A nanobody against an Amycolatopsis anti-anti-sigma factor

The starting design was a 118-residue nanobody that sat against two helices of an anti-anti-sigma factor from Amycolatopsis and the loops that follow them.

Target sequence: MGVSFEPERLEIVRLETSSGIVALALTGELDAGTTPKLASALVRALDEVPEVLVLDLSRLSFISVAGARSIRLTHDAAGATRLRIVTGGSRAADVLLHRTGFAAVLDCYPTRAAALSAGSRTSFLSQAKANWNN

Starting nanobody: EVQLQESGGGLVQAGGSLRLSCAASGSIISTNIMGWYRQAPGKQREVVAVINRSGKTRYVDSVKGRFTISRDNAKNTVYLQMNSLKPEDTAVYYCNVVIYNFGVTQEWGKGTLVTVSS

Predicted starting complex, target first:
Amino acid sequence: MGVSFEPERLEIVRLETSSGIVALALTGELDAGTTPKLASALVRALDEVPEVLVLDLSRLSFISVAGARSIRLTHDAAGATRLRIVTGGSRAADVLLHRTGFAAVLDCYPTRAAALSAGSRTSFLSQAKANWNN
Amino acid sequence: EVQLQESGGGLVQAGGSLRLSCAASGSIISTNIMGWYRQAPGKQREVVAVINRSGKTRYVDSVKGRFTISRDNAKNTVYLQMNSLKPEDTAVYYCNVVIYNFGVTQEWGKGTLVTVSS
Repeated sequence: MGVSFEPERLEIVRLETSSGIVALALTGELDAGTTPKLASALVRALDEVPEVLVLDLSRLSFISVAGARSIRLTHDAAGATRLRIVTGGSRAADVLLHRTGFAAVLDCYPTRAAALSAGSRTSFLSQAKANWNN
Repeated sequence: EVQLQESGGGLVQAGGSLRLSCAASGSIISTNIMGWYRQAPGKQREVVAVINRSGKTRYVDSVKGRFTISRDNAKNTVYLQMNSLKPEDTAVYYCNVVIYNFGVTQEWGKGTLVTVSS
């Protein structure tokens, strides 16, 4: 009888990017139990003081309020780093971020390519929603 | 818990200099990023400069070449040397530290007023 292992519920992969950009791609489930793994990766990424941090949620199959709150806290603590969130490809991420109202505050992008190639501008939809929410 | 104490603000004429200091004290949690933010009357708080433990810095464009952030890790103290001050630099300057506990959070000082007169 061999040793069995639980599959990873959340995988975080750092992408190869140009200087000044850190990009993390998440696959699987982001919930209260997996949020500590994300928090550790975010701490390491922010400590590099990048110009841009991309958090790609496109392959999340599930996100809880706890997971979404962790992303919002990262936004609030990002300082000089511009946090960009990729939500296209994950209905779970898109729905929950809208339900919590966090989509109006976060700088959301439909694709990884859009997030990586954006200049200093805020996405049009995120900026419009932020101005509407008082 | 980390506590932040700013000092060094005041009134200075345009073209002058000030040096701000902020000591972080309290819990054992190692601080990795310290920074300075400012808030002018009627405006939102904005980042001025940040520095990590290895000395890597990032500045807002309007202060590059004029302001220098530095830190003394042994004293858990961050400094902001402000040269060639302009009236538009007038603001309350806040010290900030990013705290690593069960997530990424931050702590703020109470602020120190910098007034730059014409």

With residues numbered sequentially rather than by an antibody scheme, CDR2 lay along the end of one helix and its loop. Its Asn52, Lys56 and Arg58 hydrogen-bonded to the backbone of target Asp47, Glu48 and Val49, respectively, and Arg58 formed a salt bridge with target Glu51. Nanobody Val47 and Val50 rested on target Ala80, and Ile33 of CDR1 on Leu46. From CDR3, Tyr100 lay against target Val43, while Gln106 reached Asp76 and Ala77 on the other helix.

All structures and outcomes here came from computational prediction, and none was measured in an assay. Each mutant was compared with the parent sequence, meaning the best design up to that point.

Mutating isoleucine 33 to glutamine gave a poorer predicted binder. The isoleucine had made a nonpolar contact with target Leu46, whereas the glutamine hydrogen-bonded to that residue's backbone, and the nanobody shifted. In this setting the polar contact apparently did not repay the lost packing.

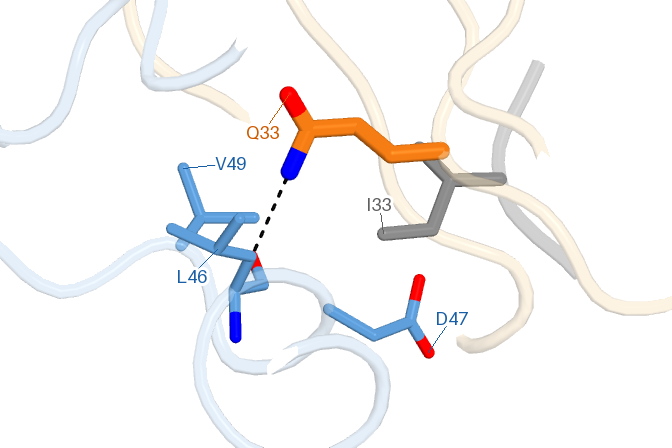
Isoleucine 33 to glutamine near target Leu46, Asp47 and Val49, with the old side chain gray, the new one orange and the target's residues blue. These views use one predicted model apiece and draw its polar contacts as dashes; the text follows the consensus of the predictions, so the two can differ.

Changing isoleucine 33 to lysine was predicted to be severely damaging. The model could no longer place the nanobody with confidence, so any explanation is tentative, but a long, charged side chain may have been hard to accommodate beside target Leu46.

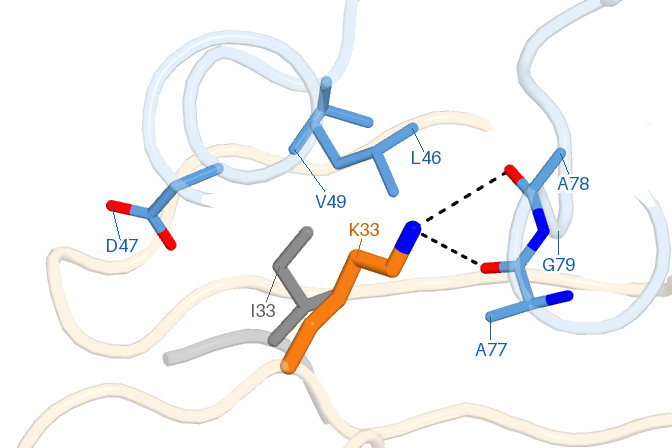
Isoleucine 33 to lysine, with target Leu46, Asp47, Val49 and Ala77 to Gly79.

A mutant combining isoleucine 33 to glutamine, asparagine 52 to serine and phenylalanine 102 to glycine ranked higher and became the parent sequence. In a shifted pose, Gln33 bonded to the backbone of target Leu46 and, through its own backbone, to Asp47. Ser52 rested against Asp47 in place of the asparagine's hydrogen bond, and CDR3 position 102 only grazed the target before and after. Nanobody Arg53 gained a backbone bond to Asp47, and Tyr100 spread onto target Ala39 and Ser40. Since glutamine alone had ranked lower, the smaller residues may have let the loops settle differently, though their contributions could not be separated.

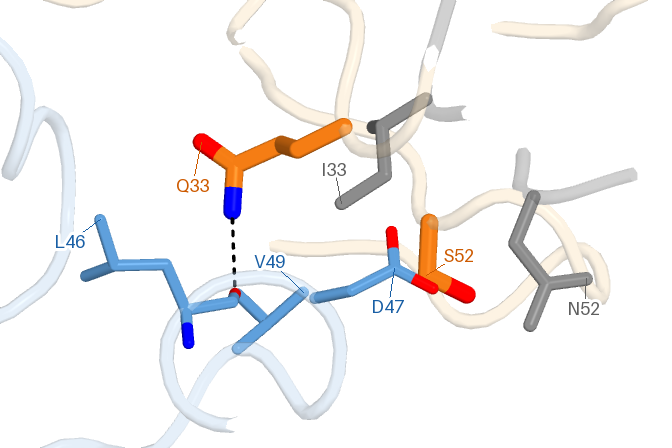
Isoleucine 33 to glutamine and asparagine 52 to serine, beside target Leu46, Asp47 and Val49.

With valine 50 to phenylalanine, the nanobody was predicted to bind far more weakly. This CDR2 valine had fitted against target Val49 and Ala80, and the mutant had no reliable pose. An aromatic ring was probably too large for a spot so close to the target's loops.

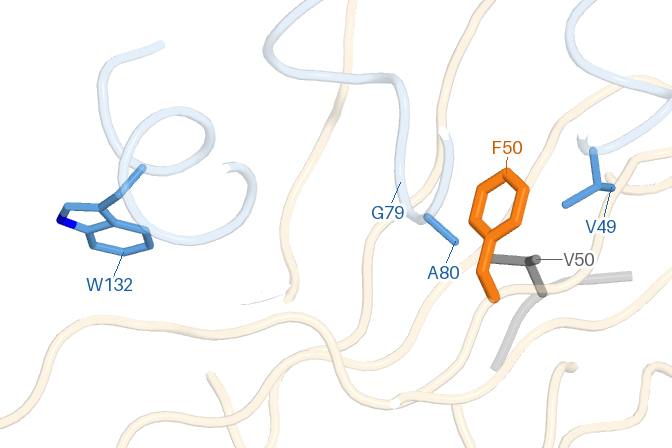
Valine 50 to phenylalanine, with target Val49, Gly79, Ala80 and Trp132.

Glutamine 33 to phenylalanine ranked much lower, and its placement was uncertain. The ring could not reproduce the glutamine's side-chain bond to the backbone of target Leu46. Isoleucine had managed without that bond, however, so bulk was a likely part of the problem.

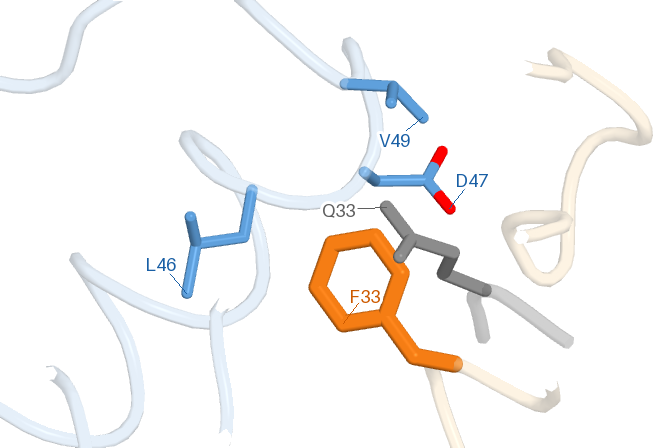
Glutamine 33 to phenylalanine, near target Leu46, Asp47 and Val49.

Together, serine 52 to glutamine, tyrosine 100 to arginine and glycine 102 to aspartate were predicted to diminish binding sharply. No dependable complex emerged. The mutant enlarged the residue lying against target Asp47 and put charges near the uncharged patch of Ala39, Ser40 and Val43 that Tyr100 had covered. Any of these mutations could have been responsible.

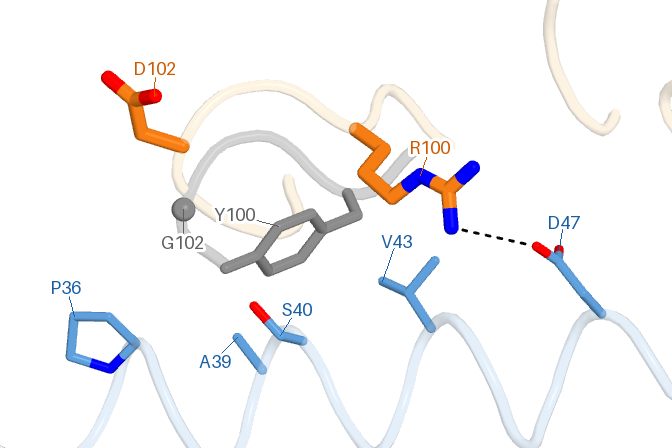
Tyrosine 100 to arginine and glycine 102 to aspartate, with target Pro36, Ala39, Ser40, Val43 and Asp47.

Threonine 57 to leucine made a much poorer predicted binder. Neither side chain at this CDR2 position touched the target consistently, so direct contacts did not explain the result. The pose moved: nanobody Ser54 picked up hydrogen bonds to target Asp47, but Gln33 lost its bonds to Leu46 and Asp47, and Tyr100 left Ala39. The threonine may have helped hold CDR2 in shape.

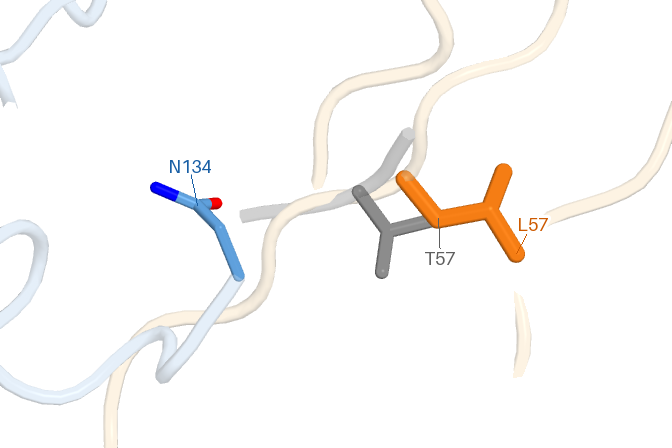
Threonine 57 to leucine, shown with target Asn134.

The glutamine 106 to valine mutant ranked lower. Valine still lay against target Asp76 and Ala77 but could not donate the glutamine's hydrogen bond to the Asp76 backbone. The nanobody also slid, with Gln33 leaving target Leu46 and Asp47 for the backbone of Ala77, which suggested that Gln106 helped fix its position.

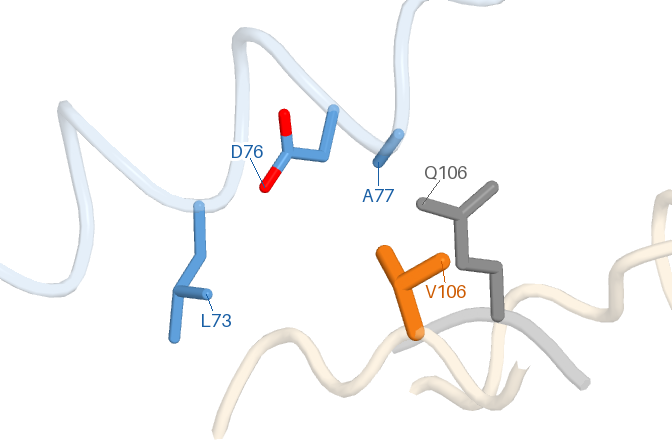
Glutamine 106 to valine, beside target Leu73, Asp76 and Ala77.

Asparagine 32 to tryptophan was predicted to be tolerated, leaving the ranking about the same. The CDR1 tryptophan kept the asparagine's contacts with target Val43 and Asp47 and added Arg44, while the pose shifted and nanobody Val104 lost touch with target Leu42. There seemed to be room for a large ring but no net benefit, and the parent sequence kept its asparagine.

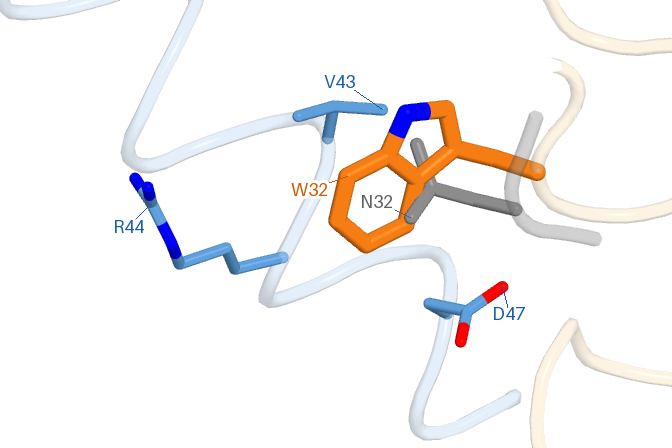
Asparagine 32 to tryptophan, with target Val43, Arg44 and Asp47.

Arginine 53 to threonine was predicted to boost binding and was carried forward. The CDR2 arginine had formed a salt bridge with target Asp47. Threonine kept the backbone hydrogen bond and replaced the salt bridge with a side-chain hydrogen bond and close packing. Nanobody Val47 also regained an earlier contact with target Ala80, although Gln33 lost its backbone bond to Asp47. A short hydroxyl side chain plausibly held the aspartate more snugly than a long, flexible one, even without the charge.

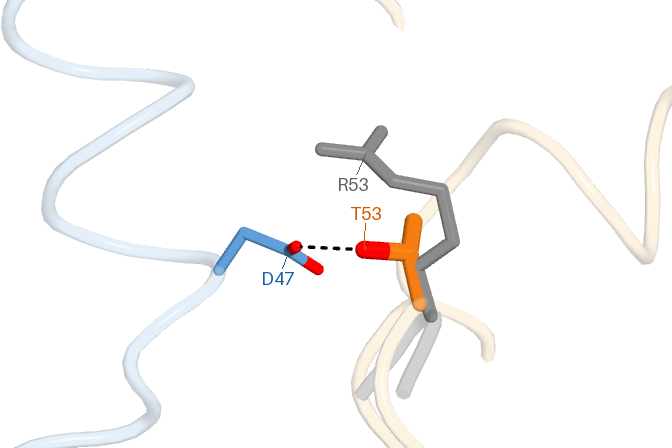
Arginine 53 to threonine, next to target Asp47.

Combining tyrosine 100 to threonine, glycine 103 to aspartate and valine 104 to threonine made no appreciable difference to the ranking, and the mutant was not kept. Thr100 only brushed the patch that the tyrosine had covered, and Thr104 held target Val43 but lost Ala39. Asp103, however, reached the other helix, hydrogen-bonding to target Ser70 and touching Leu73. Gains and losses within CDR3 may have cancelled.

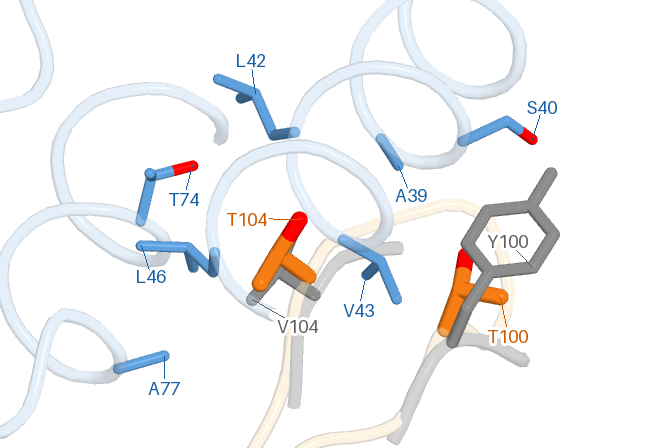
Valine 104 to threonine and tyrosine 100 to threonine, among target Ala39, Ser40, Leu42, Val43, Leu46, Thr74 and Ala77.

Glutamine 106 to serine was predicted to bind more weakly. Serine lost the bond to the backbone of target Asp76 and scarcely reached Ala77, and new contacts from nanobody Val104 to target Leu42 and Thr74 did not compensate. Taken with the valine mutant, this suggested that the position needed both length and a hydrogen-bond donor.

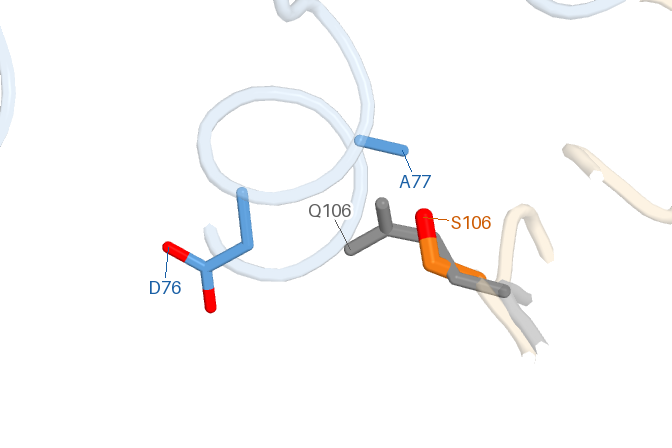
Glutamine 106 to serine, with target Asp76 and Ala77.

Glycine 103 to phenylalanine gave a better predicted binder, which became the parent sequence. Where glycine had only skimmed target Ala39, the ring lay against Thr35, Ser70 and Leu73, bridging the helices, and neighboring Val104 gained target Thr74. The improvement probably came from burying surface that glycine had left uncovered.

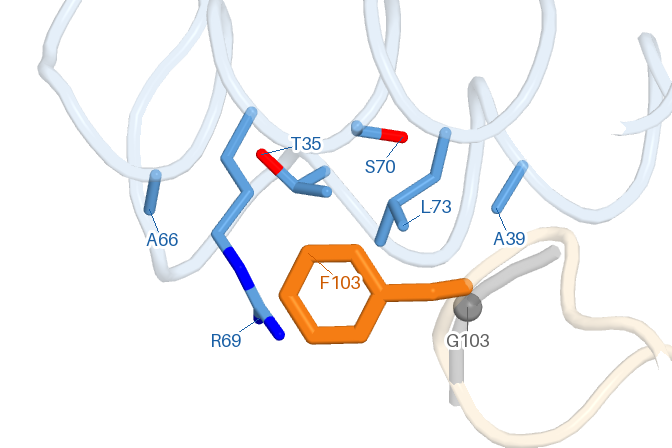
Glycine 103 to phenylalanine, among target Thr35, Ala39, Ala66, Arg69, Ser70 and Leu73.

The mutant with tyrosine 59 to leucine, isoleucine 99 to phenylalanine and tyrosine 100 to leucine ranked far lower. Position 59 had no steady target contact before or after, and position 99 remained marginal. Leu100 kept target Val43 but traded Ala39 and Ser40 for Asp47. Nanobody Phe103 moved from target Leu73 toward Pro36 and Ala39, Val104 lost Ala39, and Val50 lost Ala80. CDR3 seemed to be seated less well, but no single mutation could be blamed.

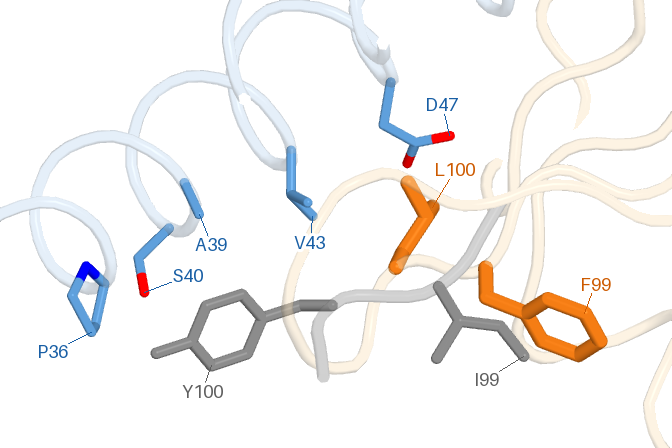
Tyrosine 100 to leucine and isoleucine 99 to phenylalanine, with target Pro36, Ala39, Ser40, Val43 and Asp47.

Tyrosine 59 to phenylalanine was predicted to be neutral and was not adopted. Neither ring at this CDR2 position made lasting contact with the target, so the hydroxyl appeared dispensable.

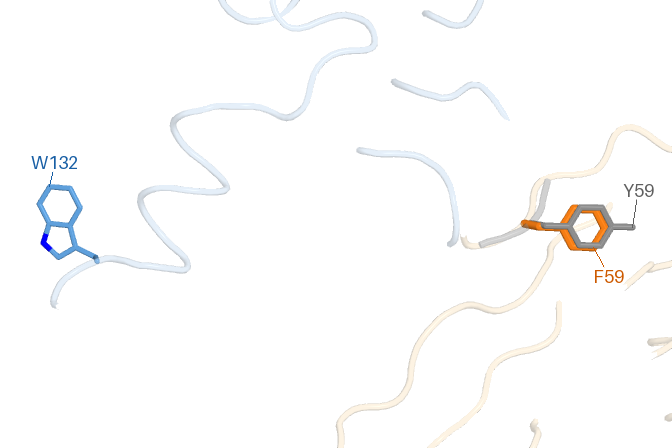
Tyrosine 59 to phenylalanine, shown with target Trp132.

The best design overall carried isoleucine 33 to glutamine, asparagine 52 to serine, arginine 53 to threonine, phenylalanine 102 to glycine and glycine 103 to phenylalanine. It ranked far above the start, and its interface was predicted with confidence.

Final nanobody: EVQLQESGGGLVQAGGSLRLSCAASGSIISTNQMGWYRQAPGKQREVVAVISTSGKTRYVDSVKGRFTISRDNAKNTVYLQMNSLKPEDTAVYYCNVVIYNGFVTQEWGKGTLVTVSS

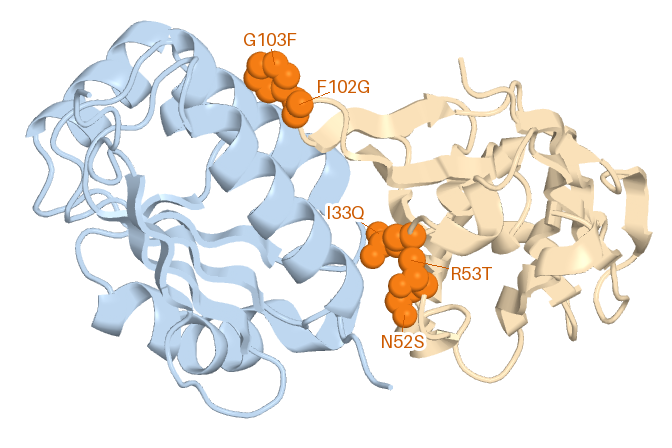
The whole final complex, with the target pale blue, the nanobody pale orange and the side chains that differ from the start as orange spheres.

The predictions favored a binder that gripped the helix end from target Leu46 to Val49 with hydrogen bonds and close packing. Nanobody Gln33, in company with Ser52 and Gly102, bonded to the Leu46 backbone, the short, polar Ser52 and Thr53 fitted around Asp47, and Lys56 and Arg58 held the backbone beyond. Compact valines at nanobody positions 47 and 50 covered target Ala80. Across the helices, the predictions favored an aromatic ring at 103 reaching target Thr35, Ser70 and Leu73, and a glutamine at 106 long enough to bond to the Asp76 backbone. Tyr100 and Val104 covered target Ala39 and Val43, although neither was tested alone.

The mutations to avoid, by the same predictions, were lysine or phenylalanine at nanobody position 33, a bulky ring at 50, shorter side chains at 106, and leucine at 57, even though that position made no steady contact with the target.